Editing an antibody against a RelE/ParE family toxin

The starting design is an antibody Fv modelled against a type II toxin-antitoxin system RelE/ParE family toxin from Gammaproteobacteria. It sits on a helical face of the toxin, mainly through its heavy-chain loops.

Target: MKPLAWRQAARRDVADAAVCYVDNADLRTGERFLDAVETALSYLGRHPAAGSPRYSVPLQIDGLRYWPLKGFPYLIFYVERDAHLDVWRVLHAQRDIPAWMG

Starting design: VH: QVQLVQSGAEVKKPGASVKVSCKASGYTSKVDIIHWVRQAPGQGLEWMGYILVSWGLEEYNQKFKDRVTMTRDTSTSTVYMELSSLRSEDTAVYYCARLGRGPLVKNYWGQGTLVTVSS VL: DVVMTQSPLSLPVTLGQPASISCRSSQSLLHSNGNTYLHWFQQRPGQSPRRLIYKASNRDSGVPDRFSGSGSGTDFTLKISRVEAEDVGVYYCSQQLTVPATFGGGTKVEIK

The predicted pose of the binder on its target:
Amino acid sequence: MKPLAWRQAARRDVADAAVCYVDNADLRTGERFLDAVETALSYLGRHPAAGSPRYSVPLQIDGLRYWPLKGFPYLIFYVERDAHLDVWRVLHAQRDIPAWMG
Amino acid sequence: QVQLVQSGAEVKKPGASVKVSCKASGYTSKVDIIHWVRQAPGQGLEWMGYILVSWGLEEYNQKFKDRVTMTRDTSTSTVYMELSSLRSEDTAVYYCARLGRGPLVKNYWGQGTLVTVSS
Amino acid sequence: DVVMTQSPLSLPVTLGQPASISCRSSQSLLHSNGNTYLHWFQQRPGQSPRRLIYKASNRDSGVPDRFSGSGSGTDFTLKISRVEAEDVGVYYCSQQLTVPATFGGGTKVEIK
Repeated sequence: MKPLAWRQAARRDVADAAVCYVDNADLRTGERFLDAVETALSYLGRHPAAGSPRYSVPLQIDGLRYWPLKGFPYLIFYVERDAHLDVWRVLHAQRDIPAWMG
Repeated sequence: QVQLVQSGAEVKKPGASVKVSCKASGYTSKVDIIHWVRQAPGQGLEWMGYILVSWGLEEYNQKFKDRVTMTRDTSTSTVYMELSSLRSEDTAVYYCARLGRGPLVKNYWGQGTLVTVSS
Repeated sequence: DVVMTQSPLSLPVTLGQPASISCRSSQSLLHSNGNTYLHWFQQRPGQSPRRLIYKASNRDSGVPDRFSGSGSGTDFTLKISRVEAEDVGVYYCSQQLTVPATFGGGTKVEIK
């Protein structure tokens, strides 16, 4: 199981999303979002190839995969490295992904 | 009832560091975010940064670039703010606070910690 | 950084009379999610600050209904319909839309 390395943008994405749920829905929803992120990343640490490579070629980012977050409209973008998972972004699925990754 | 209890007042010389603690008691949440805000004598409030406690994710005011570090100890429900390379203008009361942006995160402030930097 | 400008800096008020505090931001505080991240804090003498109003116009629980917030975009107002002795203190507006969060310079309310 590979450890995680968080890019600063991914850290901000998670914090912003959690705060938005707490502000606009309820405290429980914010907690469930963080739990979902943890569960997804634990799974990806065991199964790094499970994510879709759909954006790798269009964005010209070798090894880029994404994983849909269960129960939330967010995608985890990551790259498998030799010693860790490199977590790039956690973006709302309806965003213009090329614009937000660049 | 949730309380934020801070460490006691400190007197420091210029160039030293200070580490202020903020202990949460009562109910806490996985989405708990603790902010640090300071207030120089007779002056207004200045935001220093926050830490998302459960994950240890922090973001700082760039004004304090490379001088501020926020950490946590989940076993004691305590967060810390360390400010290094102290100057006389760093003399202030330092507050930890929950500063949610909506109705669900009740706003609680610690009692404040006076840090005096004297030459 | 978003600059928050308050006026007046000092506001002496007669008990029972209204008070009004203005806050202007250097950029819109409207988020794409429709929320306006402008908050009002009260700091009584010798005490830690306390939030009164969140998202421009919403009173926090336990805040008396004589306090009201209004405004949008870049211009905001805190009103106290009838000032009471316990309302003495310094009032700050704050934005939490962008990092760093910033505060206005404060408005000192005192009884004349």

Numbering runs sequentially along each chain. Heavy-chain V31 and W55 cover largely nonpolar target surface, while heavy-chain K30, E58, E59 and R101 form salt bridges with target D35, R11, R12 and D23, respectively. All structures and binding outcomes here are predictions, with no measured affinities behind them.

What does heavy-chain W55→N do? Computed binding goes down sharply. In CDR-H2, the tryptophan lies against target W6, V14, L34, V37 and E38 and hydrogen-bonds to E38. With asparagine, the antibody cannot be placed reliably, which suggests that this greasy patch needs a broad ring.

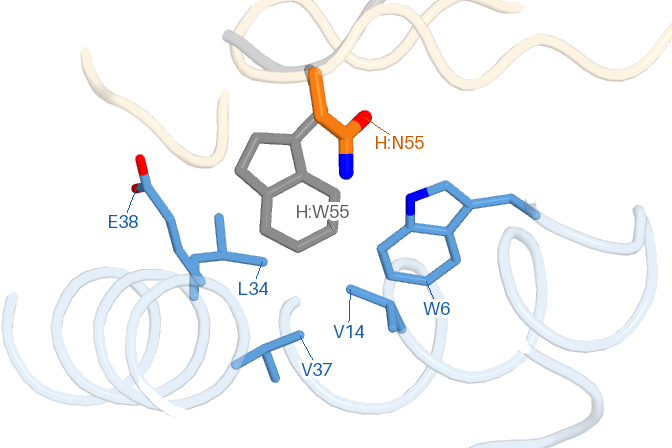
Heavy-chain W55→N near target W6, V14, L34, V37 and E38, with the old side chain gray, the new one orange and the target blue. In every panel, a dashed line is a polar contact in that particular model; a bond that most other predictions lack is treated as absent in the text.

How do heavy-chain V31→I and L57→N fare together? Computed binding goes down. In CDR-H1, isoleucine keeps valine's contacts with target V22, G30 and L34, but trades E31 for A18 and L27. Asparagine, in CDR-H2, still meets target R11, though heavy-chain E58 loses its salt bridge there. This variant cannot separate the two effects.

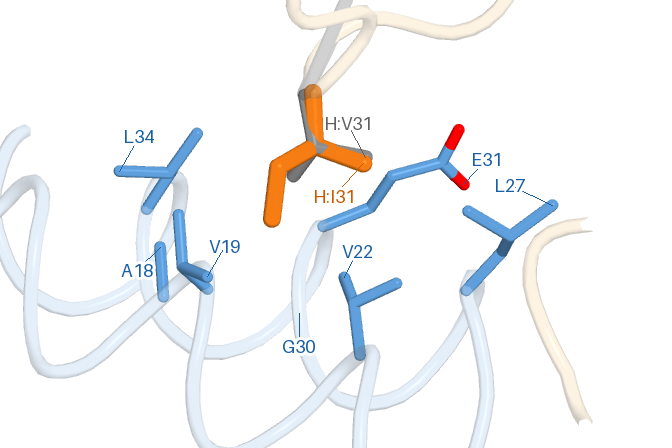
Heavy-chain V31→I among target A18, V22, L27, G30, E31 and L34.

And heavy-chain L57→N alone? It also lowers computed binding. Leucine's packing against target R11 becomes a hydrogen bond, and the heavy-chain E58 salt bridge again disappears. A polar contact seems a poor exchange for nonpolar cover here. The starting design remains the current lead.

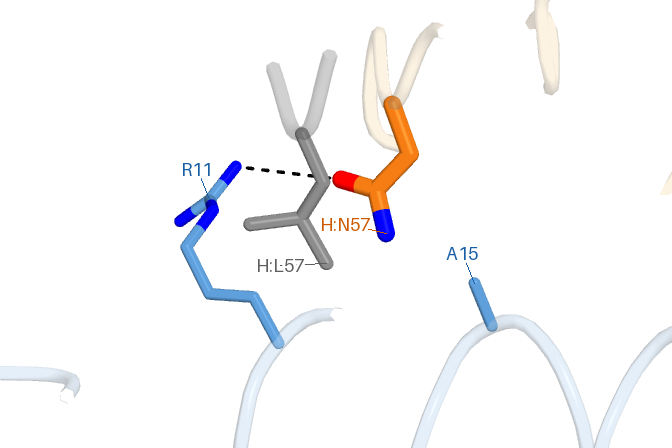
Heavy-chain L57→N beside target R11 and A15.

What follows from heavy-chain G102→N, in CDR-H3? Computed binding drops. Glycine's backbone hydrogen-bonds to target D23, whereas asparagine rests on L27 in a shifted pose, and heavy-chain R101 loses its salt bridge to D23. The loop may need glycine's small size or flexibility.

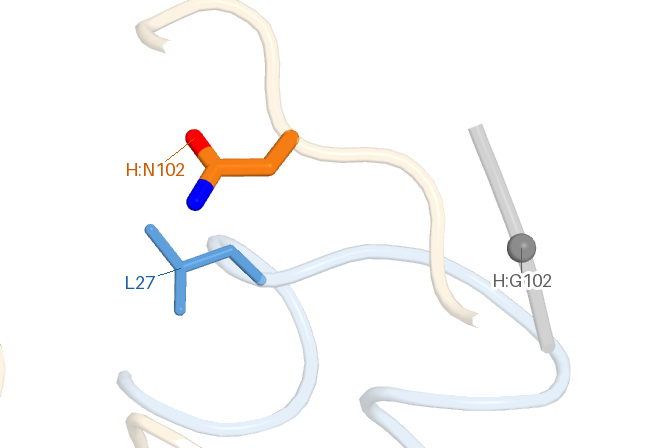
Heavy-chain G102→N near target L27, with the old binder overlaid on the new pose.

What about light-chain Y37→R, in CDR-L1? Computed binding holds roughly steady. Tyrosine only grazes target D23, while arginine forms a salt bridge with D16. The new charge pair brings no clear gain, perhaps because it must compete with water, and the edit is not kept.

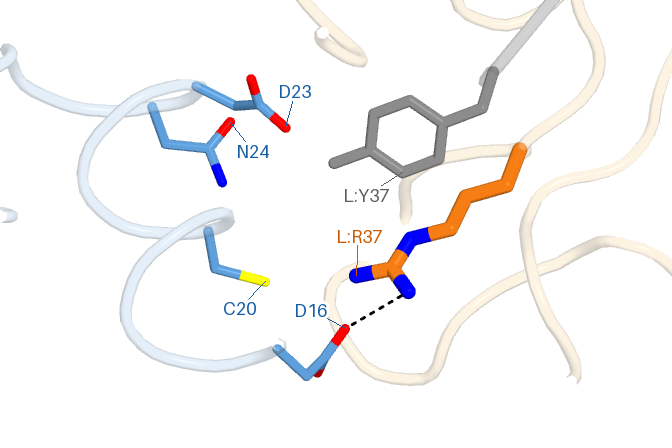
Light-chain Y37→R near target D16, C20, D23 and N24.

How does heavy-chain E59→D turn out? Computed binding goes up. Aspartate keeps this CDR-H2 position's salt bridge to target R12, packs against that residue and adds a hydrogen bond to Q8. The shorter acid probably fits between the two partners better. Although heavy-chain S29 loses its hydrogen bond to target E31, this variant becomes the current lead.

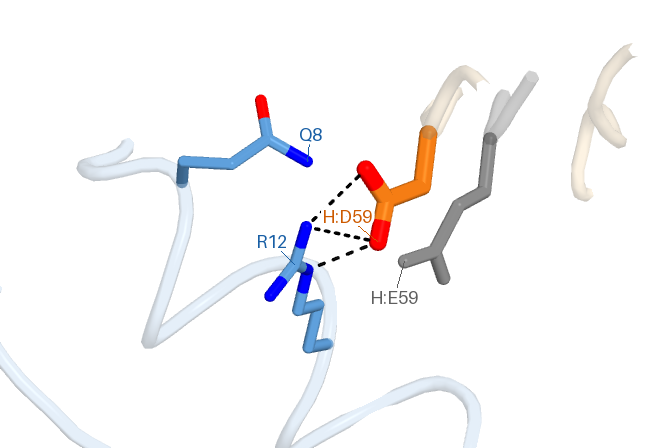
Heavy-chain E59→D with target Q8 and R12.

What happens with heavy-chain L57→F? Computed binding rises, and the edit joins D59 in the current lead. Leucine by now touches target W6 and R11, and phenylalanine reaches V14 as well. An aromatic face plausibly suits the neighbouring tryptophan and arginine, outweighing the loss of heavy-chain K30 and W55 polar contacts with target E38.

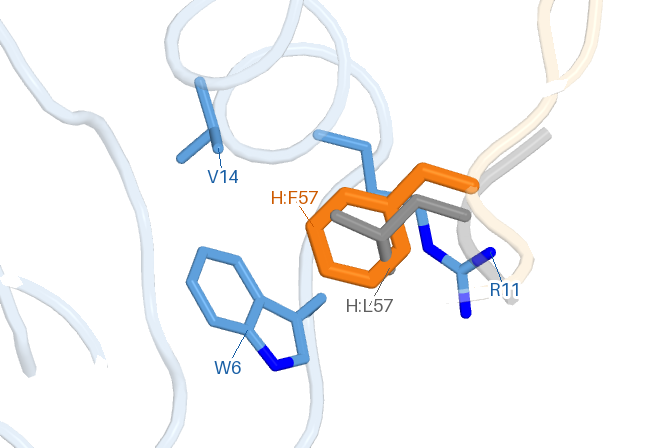
Heavy-chain L57→F against target W6, R11 and V14.

Where does heavy-chain K30→N lead? Computed binding goes down. The CDR-H1 lysine lies along target E31 and L34, with a backbone hydrogen bond to E31 and a salt bridge to D35. Asparagine retains only packing on E31 and a hydrogen bond to D35. This acidic stretch appears to prefer a long, positive side chain.

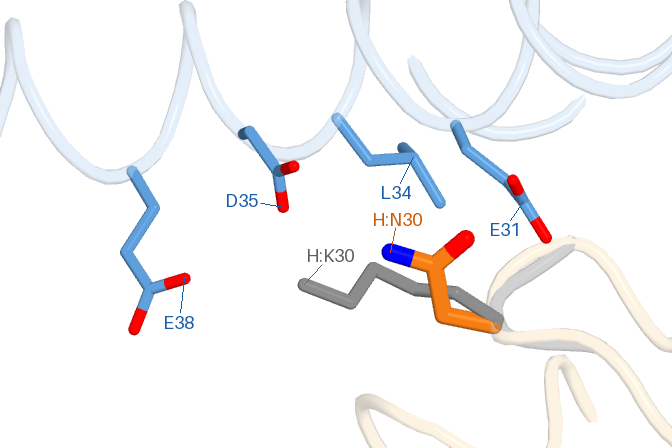
Heavy-chain K30→N near target E31, L34, D35 and E38.

What is the effect of heavy-chain L104→F, in CDR-H3? Computed binding is essentially unchanged. Leucine touches target A25 in the current lead, and phenylalanine extends to V22 and D26 too. Meanwhile heavy-chain K30 loses its contacts with target E31, possibly cancelling any gain. Leucine stays.

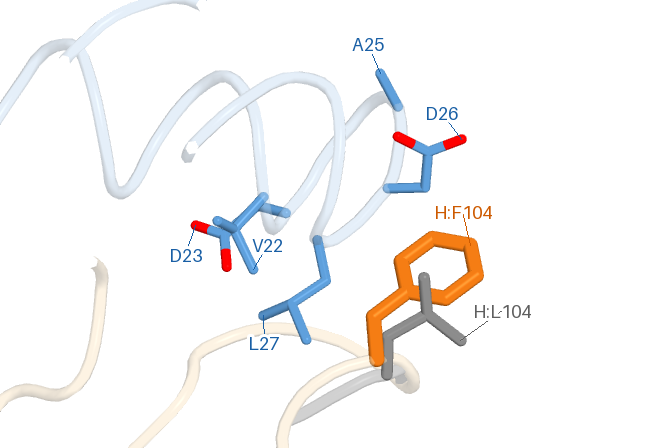
Heavy-chain L104→F near target V22, A25 and D26.

How does heavy-chain F57→V compare? Computed binding falls steeply. Valine still touches target R11 but gives up W6 and V14, and heavy-chain Y50 comes away from target A15. Being nonpolar is apparently not enough here without the size to span the patch.

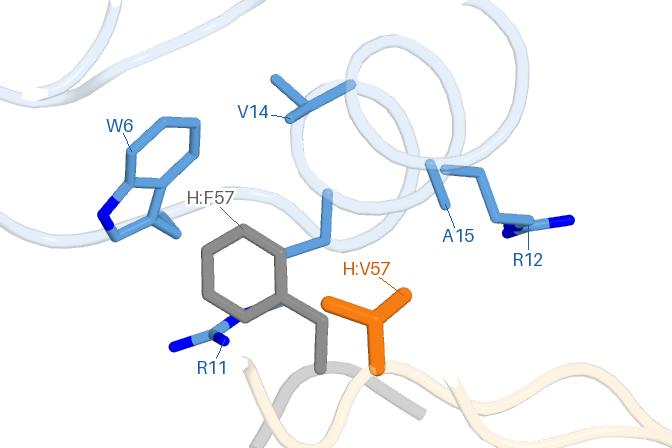
Heavy-chain F57→V near target W6, R11 and V14.

What comes of heavy-chain E58→T with L104→V? Computed binding goes up, and both edits enter the current lead. Threonine preserves glutamate's backbone hydrogen bond to target Q8. Valine settles on target V22 and L27 instead of A25, a plausible nonpolar fit, and heavy-chain K30 regains its salt bridge to target E38. Neither edit is tested alone, so the gain belongs to the pair.

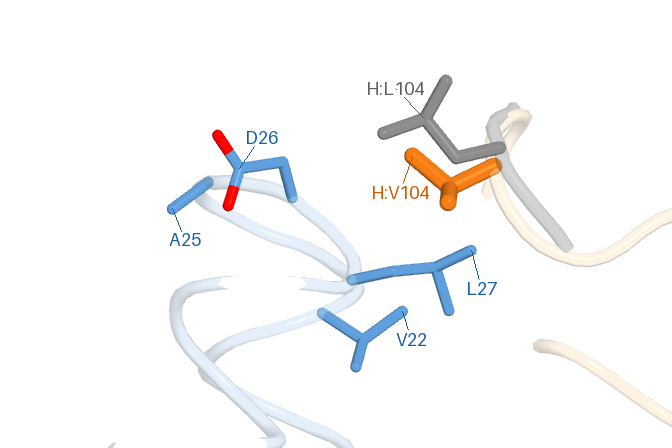
Heavy-chain L104→V among target V22, A25, D26 and L27.

What if heavy-chain Y50→S accompanies F57→N? Computed binding goes down by a wide margin. Tyrosine, in CDR-H2, covers target A15, while serine makes no lasting contact. Asparagine packs on and hydrogen-bonds to target R11 but loses phenylalanine's contact with W6. The result fits the earlier asparagine variants, though each edit's share is unknown.

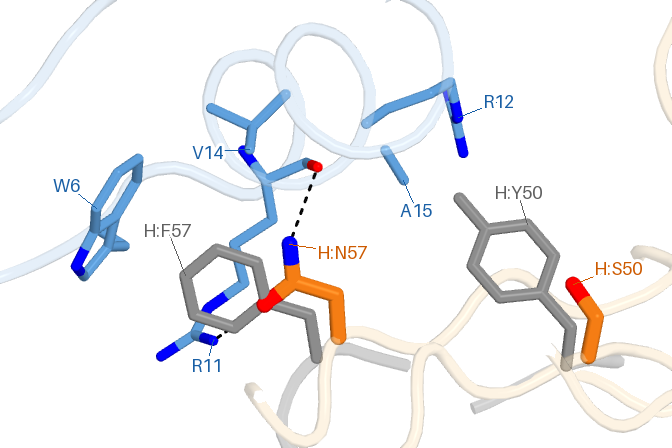
Heavy-chain Y50→S and F57→N near target W6, R11 and A15.

What does heavy-chain D59→M bring? Computed binding declines. Methionine leans on target R12 but replaces neither aspartate's salt bridge there nor its hydrogen bond to Q8. This polar site seems to reward charge pairing over packing alone.

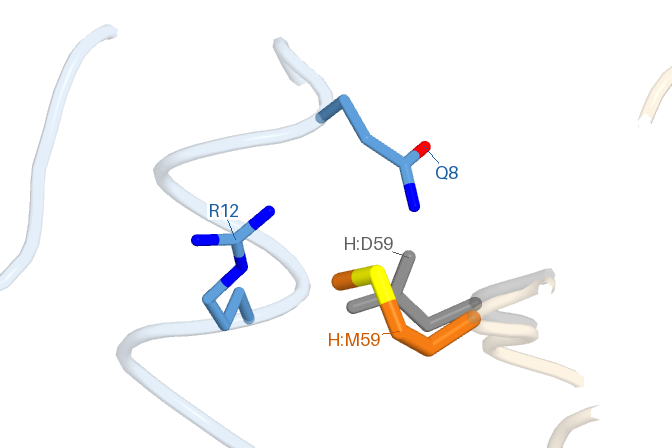
Heavy-chain D59→M beside target Q8 and R12.

How do heavy-chain S54→D and light-chain N33→D work out? Together they send computed binding far down. The CDR-H2 serine skims target L34, and its replacement has no stable contact. The CDR-L1 position brushes target C20 and N24 either way. Elsewhere, heavy-chain W55 loses target L34 and V37, and heavy-chain Y50 loses target A15. Added negative charge near an acidic helix may unsettle the packing, but neither edit can be singled out.

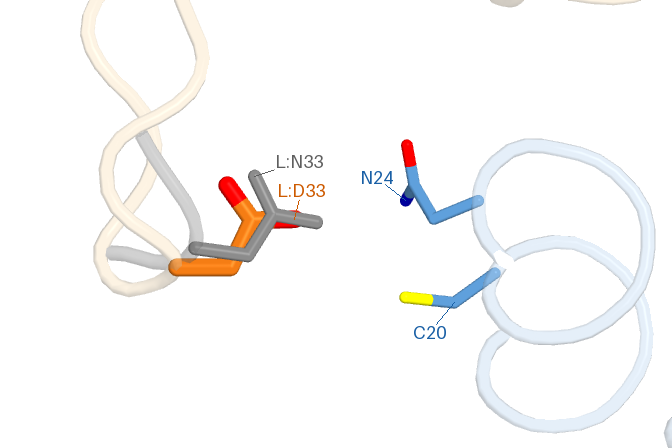
Light-chain N33→D near target C20 and N24.

What about heavy-chain F57→W? Computed binding stays about level. Phenylalanine touches target W6 and R11 in the current lead, and tryptophan adds V14. However, heavy-chain W55 leaves target W6 for E38, and heavy-chain Y50 loses target A15. The larger ring seems to redistribute the packing without improving it, so phenylalanine stays.

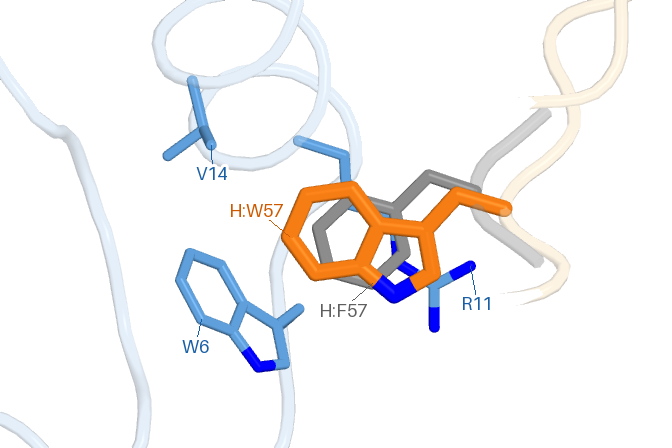
Heavy-chain F57→W against target W6, R11 and V14.

Which design is best overall? The one carrying heavy-chain L57→F, E58→T, E59→D and L104→V, whose computed binding is far above the start and whose interface is confidently modelled.

Final design: VH: QVQLVQSGAEVKKPGASVKVSCKASGYTSKVDIIHWVRQAPGQGLEWMGYILVSWGFTDYNQKFKDRVTMTRDTSTSTVYMELSSLRSEDTAVYYCARLGRGPVVKNYWGQGTLVTVSS VL: DVVMTQSPLSLPVTLGQPASISCRSSQSLLHSNGNTYLHWFQQRPGQSPRRLIYKASNRDSGVPDRFSGSGSGTDFTLKISRVEAEDVGVYYCSQQLTVPATFGGGTKVEIK

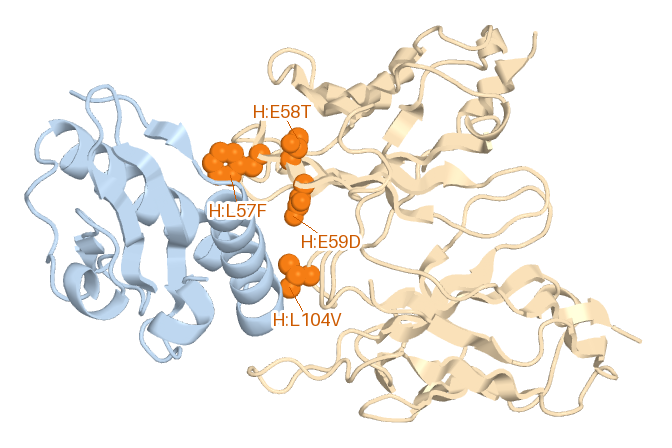
The whole final complex, with the target pale blue, the binder pale orange and side chains that differ from the start as orange spheres.

So what does this target want from a binder? The predictions favor large aromatics at heavy-chain 55 and 57: tryptophan over target W6, V14, L34 and V37, and phenylalanine or tryptophan against target W6 and R11. Around them, they favor a short acid at heavy-chain 59 for target Q8 and R12, lysine at heavy-chain 30 for target E31, D35 and E38, and glycine at heavy-chain 102. Heavy-chain T58 and V104 are favored as a pair, with the valine on target V22 and L27.

The final model also rests heavy-chain V31 on target V22 and L34, heavy-chain I33 on target V19 and heavy-chain Y50 on target A15. Heavy-chain R101 pairs with target D16, and light-chain N35 hydrogen-bonds to target N24. None of these positions is tested alone.

The predictions argue against shrinking the aromatics at heavy-chain 55 and 57, removing the charges at heavy-chain 30 and 59, or placing acids at heavy-chain 54 and light-chain 33 together. Extra contacts alone, as with light-chain R37 or heavy-chain F104, need not raise computed binding.